Reading an interface through its substitutions: a nanobody against the RNase P protein of Candidatus Legionella polyplacis

The surface covered by the binder is a mixed one: a greasy patch built from strands and loops, bordered by several arginines, with a helix and the very start of the chain along one side. It belongs to the ribonuclease P protein component of Candidatus Legionella polyplacis, the protein partner of an RNA-based enzyme that trims precursor tRNAs. The binder is a nanobody, a single antibody domain that reaches its target mainly through three loops, CDR1, CDR2 and CDR3. Every structure and every binding effect described here was computed; none was measured in a laboratory.

Target sequence: MYFFGKSRRIFKTKDFELVFRNSERMVVFCFILLFWKNLLGDTSRLGIVLSKRIIKKSCNRNNIKRLIKETFRLITFINNLDIVILVNAKIVGLSNQCVIYILNDVWKKIQKINI
Starting nanobody sequence: EVQLVESGGGLVEAGGSLRLSCVASGLTFSDYNMAWFRQVPGQEREFVSHILSIESIPYYADSVKGRFTISRDNAKNAMYLQMNELKPDDTAVYYCAAVDDRNYDVEDPSDVDFWGQGTQVTVSS

The predicted pose of the binder on its target:
Amino acid sequence: MYFFGKSRRIFKTKDFELVFRNSERMVVFCFILLFWKNLLGDTSRLGIVLSKRIIKKSCNRNNIKRLIKETFRLITFINNLDIVILVNAKIVGLSNQCVIYILNDVWKKIQKINI
Amino acid sequence: EVQLVESGGGLVEAGGSLRLSCVASGLTFSDYNMAWFRQVPGQEREFVSHILSIESIPYYADSVKGRFTISRDNAKNAMYLQMNELKPDDTAVYYCAAVDDRNYDVEDPSDVDFWGQGTQVTVSS
Repeated sequence: MYFFGKSRRIFKTKDFELVFRNSERMVVFCFILLFWKNLLGDTSRLGIVLSKRIIKKSCNRNNIKRLIKETFRLITFINNLDIVILVNAKIVGLSNQCVIYILNDVWKKIQKINI
Repeated sequence: EVQLVESGGGLVEAGGSLRLSCVASGLTFSDYNMAWFRQVPGQEREFVSHILSIESIPYYADSVKGRFTISRDNAKNAMYLQMNELKPDDTAVYYCAAVDDRNYDVEDPSDVDFWGQGTQVTVSS
């Protein structure tokens, strides 16, 4: 699991313990988001979970990670959130344009969340 | 043959704690997302919690958030459920469940590949 934020530090699963204990869940096509409020940070943080069993080639995994990171960076959140995004098998075979379209829908929905 | 064996159930007073265990055999444990379901007689099995194989990511039903903690130990082929602040409404048979690790939607009983036999938890008022 790779965590992405302003600090860009790698965080262990334990560092997201509040998210995992309390998370709300959102599903948008090939993306599953687990998220909770970030009480101590000054920005929203993102962890990306991609399985080799779903996306076998590392270049394809890196491409999907890039699309997720680039679209996430453009979003302003009402409240800072800690977010873990899971990528399921429905992503296989989608074009970059399709993935970006879905991601923009994901971010549009989650950026307005007030928890 | 795949077997999921639950243990740790029993009778406890409201506000008390129990720790459930599920030991798996006959499968490659790391290839499975693991879950707990519970069932009251006359009702359908209800999702309680799951823990993904990837990064041991947990998720909880709203009714148990903050009170229950799920964990797994792949070296022991085991999954655990620490149940704190138990309520009479938590009374049920608790079932261990295994789902292929490529399926992240483990809340539906129909998606479960293997079930345990169940362990009774009874919470008295």

Residues are numbered sequentially along each chain as shown, not by an antibody scheme. In the starting model, the nanobody's CDR2 lay over the greasy patch, with Ile57 against the target's Met1, Phe20 and Val49. Its CDR3 carried acidic residues facing the target's Arg53 and Arg25, and Tyr104 packed among Ile32, Ile54, Leu86 and Asn88. This was the first parent sequence. Each variant below was compared with the parent sequence of its moment, which changed only when a variant scored above it.

The first variant, p.Asp31Thr/p.Leu52Thr/p.Tyr104Leu, altered all three CDRs. It scored far below the parent sequence, which was kept. Asp31 had paired with the target's Arg53, Leu52 had packed on Leu86, and Tyr104 had filled the greasy patch. The variant's own placement was too uncertain to read new contacts from. Threonine can offer neither aspartate's charge nor leucine's bulk, which may have contributed, but the three mutations could not be separated here.

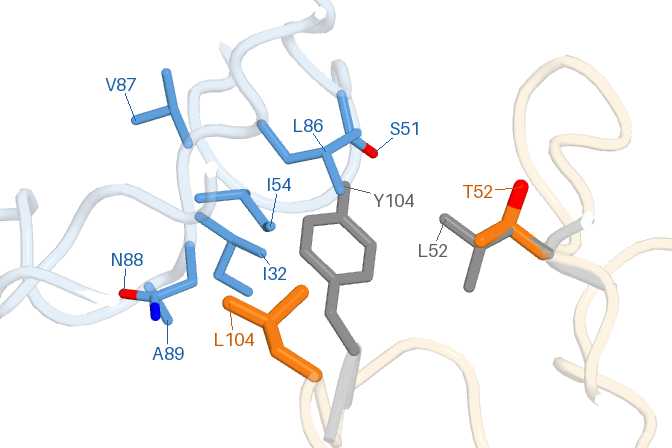
Close-up of p.Tyr104Leu and p.Leu52Thr laid onto the earlier design's pose, with old side chains gray, new ones orange and the target's Ile32, Ser51, Ile54, Leu86, Val87, Asn88 and Ala89 blue. The close-ups each come from a single predicted structure, whose polar contacts are dashed; the description keeps to bonds found in a majority of the models.

Next, p.Tyr104Leu was tried alone in CDR3. The modelled interface improved, and Leu104 was carried forward. The tyrosine had touched the target's Ile32, Ile54, Leu86 and Asn88; the leucine kept Ile32 and Asn88, while its backbone gained a hydrogen bond to Arg25. A compact, wholly nonpolar side chain probably suited this greasy setting, although the contact list itself became shorter. The result also showed that this mutation alone was not what sank the triple variant.

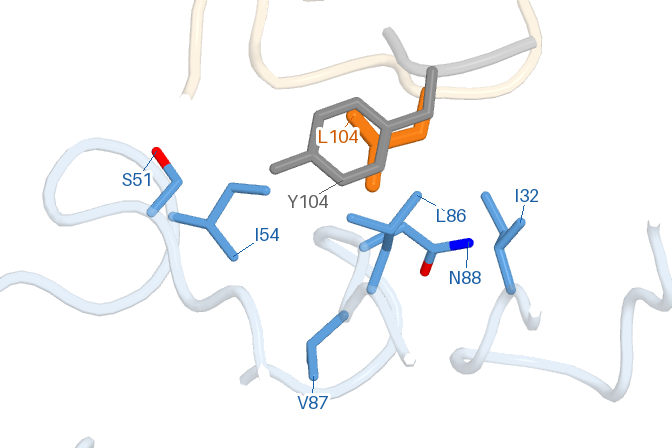
Close-up of p.Tyr104Leu beside the target's Ile32, Ser51, Ile54, Leu86, Val87 and Asn88.

p.Pro58Thr/p.Glu107Arg then paired a CDR2 mutation with one in CDR3. This variant scored above the parent sequence, and both mutations were kept. Pro58 had packed on the target's Phe20, whereas Thr58 made a hydrogen bond to that residue's backbone. Glu107 had formed a salt bridge with Arg25; Arg107 packed on the same residue despite its matching charge. The polar threonine may have helped, but the pair was never split, and the contacts do not explain why a second arginine was tolerated.

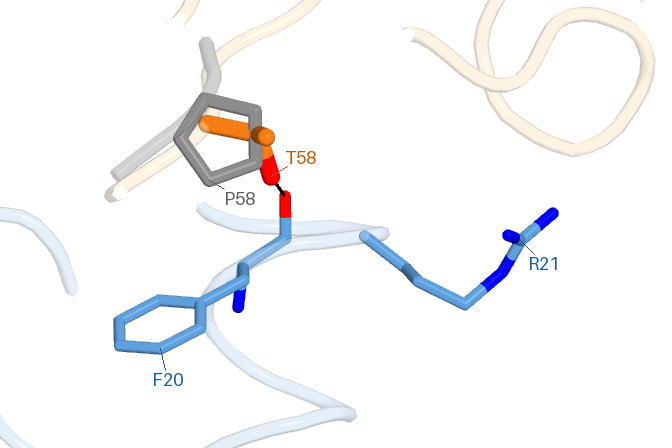
Close-up of p.Pro58Thr beside the target's Phe20 and Arg21.

In p.Glu55Leu/p.Arg107His, a CDR2 acid became greasy and the newly introduced arginine became histidine. Predicted affinity decreased, so the parent sequence stood. Glu55 had made only marginal contact with the target's Thr13, while Leu55 packed on Val49. His107 still packed on Arg25. Elsewhere, the nanobody's Asp100 lost its salt bridge with the target's Arg53, a loss of charge pairing that may account for the drop.

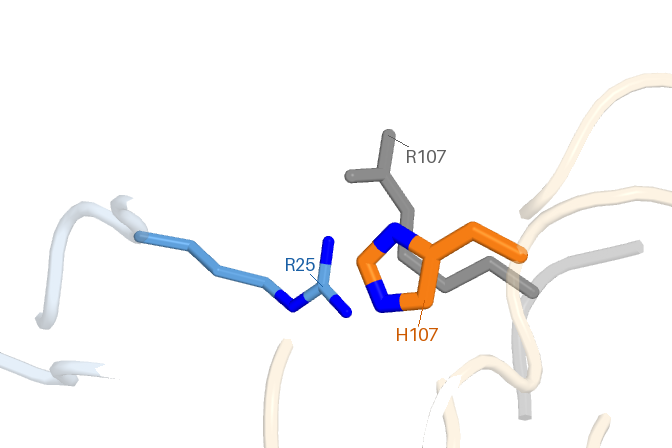
Close-up of p.Arg107His beside the target's Arg25.

The same two mutations returned with a third in p.Leu52Tyr/p.Glu55Leu/p.Arg107His. This time the score was level with the parent sequence, which was retained. Leu52 had scarcely reached the target's Leu86 in that parent, and Tyr52 packed on it properly. Leu55 now lay on Met1, and His107 kept its contact with Arg25. Since the previous variant differed only at position 52, the tyrosine's larger surface appears to have recovered some predicted binding in this context.

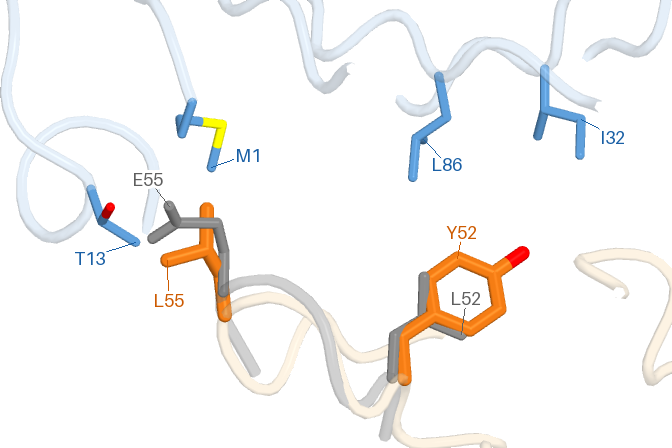
Close-up of p.Glu55Leu and p.Leu52Tyr beside the target's Met1, Thr13, Ile32 and Leu86.

p.Asp31Ala/p.Asp101Tyr removed two acids, one from CDR1 and one from CDR3. It was expected to be a much weaker binder, and the parent sequence remained in place. Both aspartates had packed on the target's Arg53, and Asp101 had also formed a salt bridge with it. No dependable arrangement emerged for the variant. Taking negative charge away from an arginine is a likely cause, though the two mutations were not tested apart.

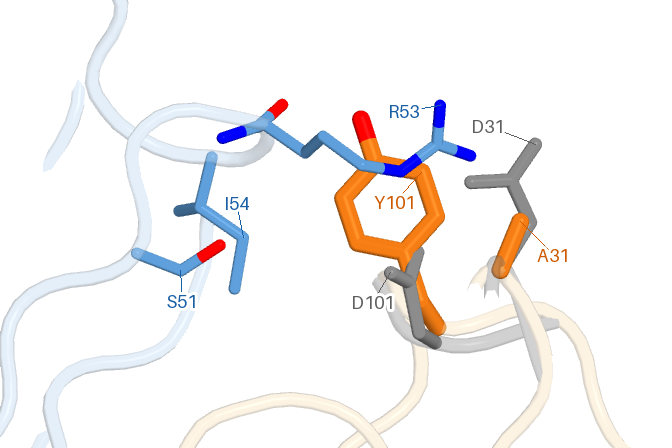
Close-up of p.Asp101Tyr and p.Asp31Ala laid onto the earlier design's pose, beside the target's Ser51, Arg53 and Ile54.

With p.Ile54Ser/p.Leu104Ile, the greasy contacts of CDR2 and CDR3 were altered together. The modelled interface deteriorated sharply, and neither mutation was kept. Ile54 had packed on the target's Val49 and Ser51, and Leu104 on Ile54 and Asn88. The new contacts could not be read with confidence. Serine is small and polar, so it was probably a poor substitute beside Val49; how much the isoleucine mattered is unknown.

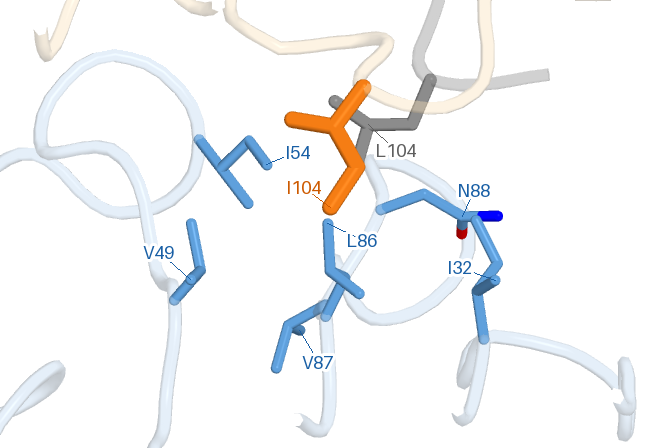
Close-up of p.Leu104Ile beside the target's Ile32, Val49, Ile54, Leu86, Val87 and Asn88.

p.Asp31Tyr/p.Leu52Tyr/p.Arg107His brought one mutation to each CDR. The variant scored above the parent sequence, and all three mutations were carried forward. Tyr31 packed on the target's Arg53 as Asp31 had, Tyr52 packed on Leu86, and His107 packed on Arg25 without arginine's full positive charge. Leu104 regained Ile32, while Asp105 gave up a salt bridge with Arg25. The two tyrosines may have helped by offering broad aromatic surfaces, but no single mutation can claim the gain.

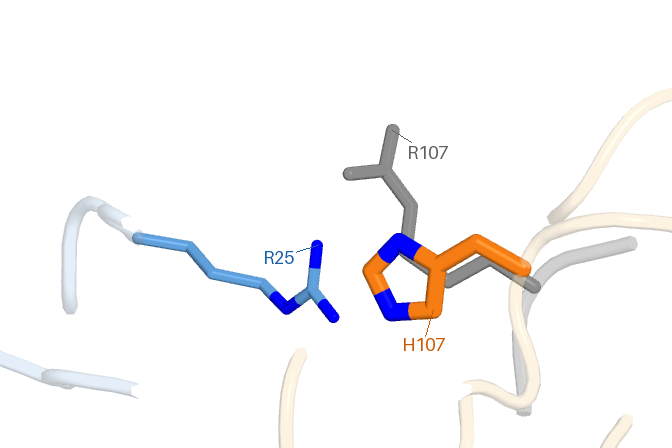
Close-up of p.Arg107His beside the target's Arg25.

Two neighbours in CDR3 changed in p.Asp101Glu/p.Arg102Gly. Predicted affinity decreased greatly, leaving the parent sequence unchanged. Asp101 had held a salt bridge with the target's Arg53; Arg102 had packed on Arg53 and Ile54 even though it carried the same charge as the former. The variant's pose was unreliable. Glutamate keeps the acid, so the loss of arginine's long side chain may have mattered more, though this remains a guess.

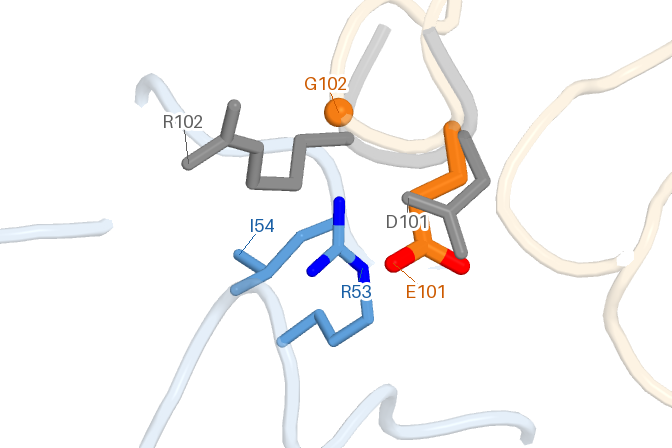
Close-up of p.Arg102Gly and p.Asp101Glu laid onto the earlier design's pose, beside the target's Arg53 and Ile54.

p.Tyr52Pro was a single mutation in CDR2. It scored far below the parent sequence, which was not altered. Tyr52 had packed on the target's Leu86. Proline has no aromatic ring and restricts the backbone, either of which could have disturbed the loop. The model gave no trustworthy replacement contacts, but here the fall belonged to one mutation alone.

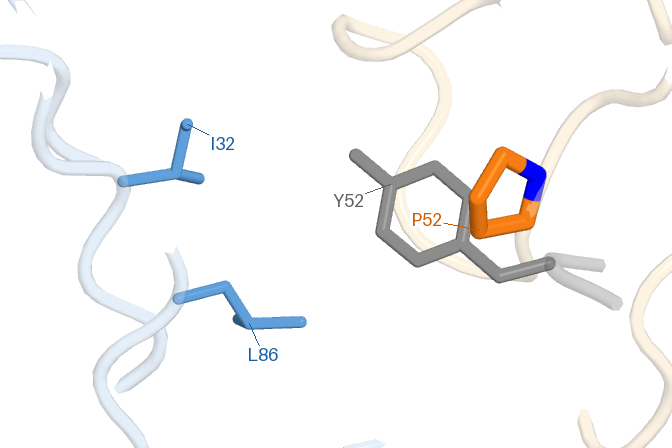
Close-up of p.Tyr52Pro beside the target's Ile32 and Leu86.

p.Tyr59Lys/p.Arg102Tyr exchanged an aromatic residue for a basic one in CDR2 and did the reverse in CDR3. The variant was expected to be a far weaker binder, and the parent sequence was kept. Tyr59 had packed on the target's Glu24, Arg25 and Leu34, and Arg102 on Arg53 and Ile54. Neither new side chain could be placed confidently. Lysine beside Arg25 may have introduced repulsion, but the two effects remain entangled.

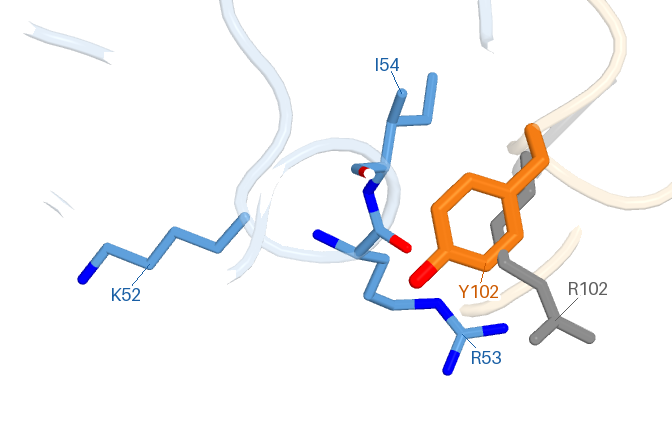
Close-up of p.Arg102Tyr laid onto the earlier design's pose, beside the target's Lys52, Arg53 and Ile54.

p.Asp101Val tested one CDR3 position by itself. The modelled interface deteriorated badly, and the aspartate stayed. Asp101 had both packed on the target's Arg53 and paired with its charge. Valine is uncharged and cannot form that salt bridge, the most plausible reason for the fall, even though no reliable pose was available to confirm it.

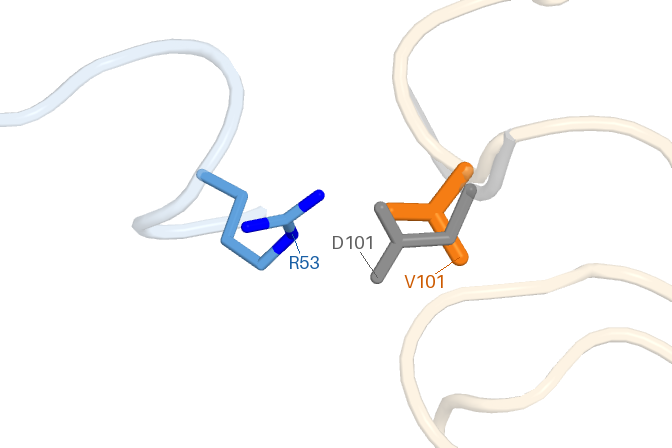
Close-up of p.Asp101Val laid onto the earlier design's pose, beside the target's Arg53.

p.Ile57Lys/p.Thr58Ile/p.Leu104Met changed two CDR2 residues and one in CDR3. It scored far below the parent sequence, and none of the three was adopted. Ile57 had packed on the target's Met1, Phe20 and Val49, but Lys57 kept only Val49. Ile58 lost the hydrogen bond to Phe20's backbone, and Met104 lost Ile32 while its backbone gained a hydrogen bond to Asn88. Asp105 recovered its salt bridge with Arg25, evidently without rescuing the score. A charged lysine in a greasy site is one likely contributor among the three.

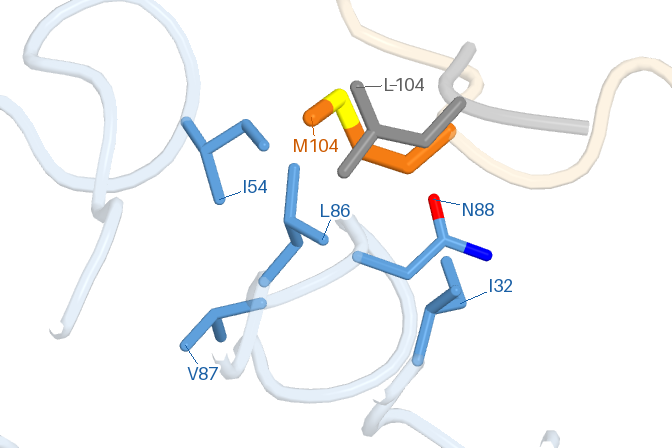
Close-up of p.Leu104Met beside the target's Ile32, Ile54, Leu86, Val87 and Asn88.

In p.Tyr52Met/p.Thr58Arg/p.Asp101Glu, each new side chain still found a partner. Predicted affinity nevertheless decreased, and the parent sequence stood. Met52 packed on the target's Leu86, Arg58 packed on Phe20 and formed a salt bridge with Glu17, and Glu101 preserved both contacts with Arg53. Leu104, however, lost Leu86. The listed contacts do not clearly explain the decline, a reminder that an added salt bridge need not improve a prediction.

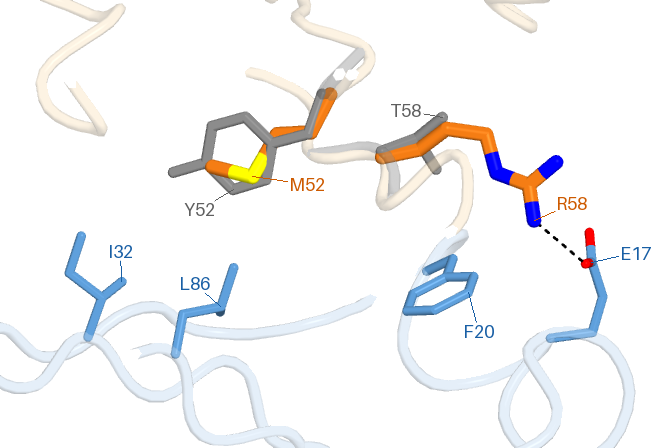
Close-up of p.Thr58Arg and p.Tyr52Met beside the target's Glu17, Phe20, Ile32 and Leu86.

p.Ile54Leu/p.Tyr59Glu made one conservative and one drastic change in CDR2. The variant scored below the parent sequence and was set aside. Leu54 kept the contacts with the target's Val49 and Ser51. Glu59 gained a salt bridge with Arg25 and still packed on Leu34, but lost Glu24, while Leu104 no longer touched Leu86. The new charge pair perhaps did not repay the loss of tyrosine's aromatic surface.

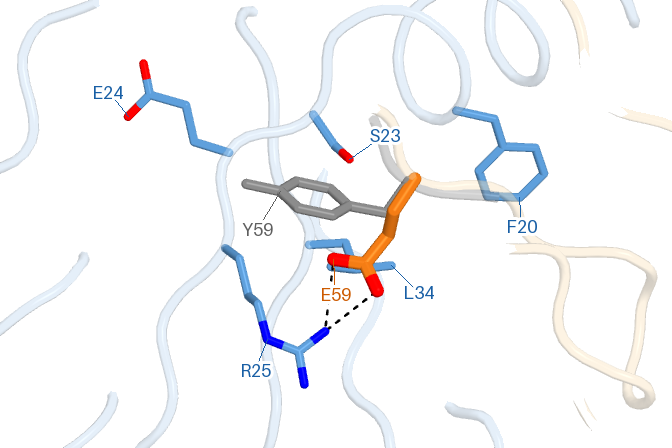
Close-up of p.Tyr59Glu beside the target's Phe20, Ser23, Glu24, Arg25 and Leu34.

p.Tyr31Phe/p.Asp101Gln/p.His107Met altered CDR1 and two places in CDR3. It was expected to be a much weaker binder, so the parent sequence again remained. Tyr31 and Asp101 had met the target's Arg53, and His107 had packed on Arg25. The variant's contacts could not be resolved. Glutamine is neutral and cannot replace aspartate's salt bridge, which fits the result for valine at the same position, but the other two mutations may also have contributed.

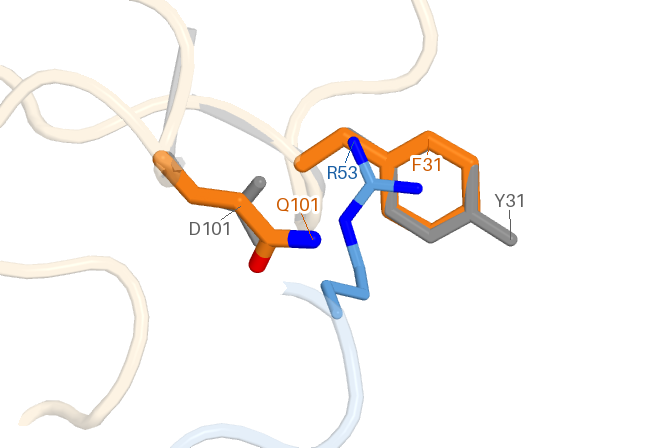
Close-up of p.Asp101Gln and p.Tyr31Phe laid onto the earlier design's pose, beside the target's Arg53.

The best design overall was therefore the variant that introduced Tyr31, Tyr52 and His107, on top of the earlier Thr58 and Leu104. It scored far above the starting nanobody, and its modelled interface was confident.

Final nanobody sequence: EVQLVESGGGLVEAGGSLRLSCVASGLTFSYYNMAWFRQVPGQEREFVSHIYSIESITYYADSVKGRFTISRDNAKNAMYLQMNELKPDDTAVYYCAAVDDRNLDVHDPSDVDFWGQGTQVTVSS

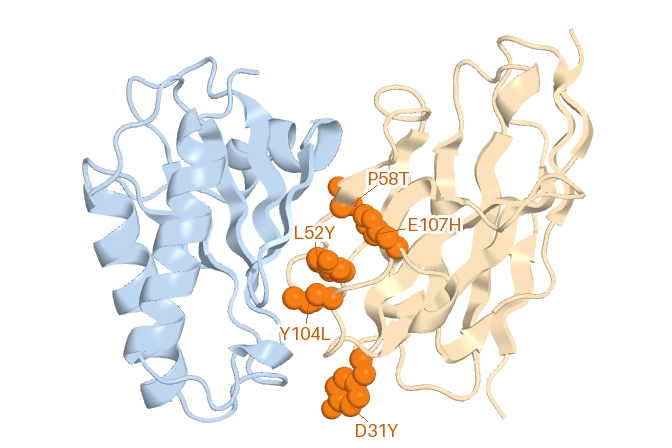
The whole final complex, with the target pale blue, the binder pale orange and the side chains that differ from the start shown as orange spheres.

What this target wants, as far as the predictions go, is negative charge at its Arg53 and well-shaped greasy or aromatic surface around it. The clearest lesson is nanobody position 101: aspartate was favored, valine alone was heavily penalized, and glutamate, though still acidic, appeared only in variants that fell. Asp100 also paired with Arg53 but was never mutated. At position 31, tyrosine belonged to the best design, while threonine, alanine and phenylalanine appeared only in failing combinations. Arg102 is best left alone, with the caution that glycine and tyrosine were each tested beside another mutation.

For the greasy patch, the predictions favor leucine over tyrosine at position 104, a comparison made in isolation; isoleucine and methionine there remain unresolved. Position 52 favors tyrosine against Leu86, and proline should be avoided. Isoleucines at 54 and 57 supply nonpolar contacts, and serine or lysine in their places looks risky, though neither was tested alone. Tyr59 appears worth keeping, since both charged replacements came in weaker variants. At position 58, threonine's hydrogen bond to Phe20's backbone accompanied a gain, while isoleucine and arginine accompanied losses. Leucine at 55 brought no gain in either variant, and Glu55 held a hydrogen bond to Met1's backbone in the final model. Histidine at 107 works in the best design, but its own share is unknown.

The broader advice is to match charge at Arg53, keep charge out of the nonpolar centre, and be wary of counting contacts: several variants gained a salt bridge or hydrogen bond and were still predicted to bind less well.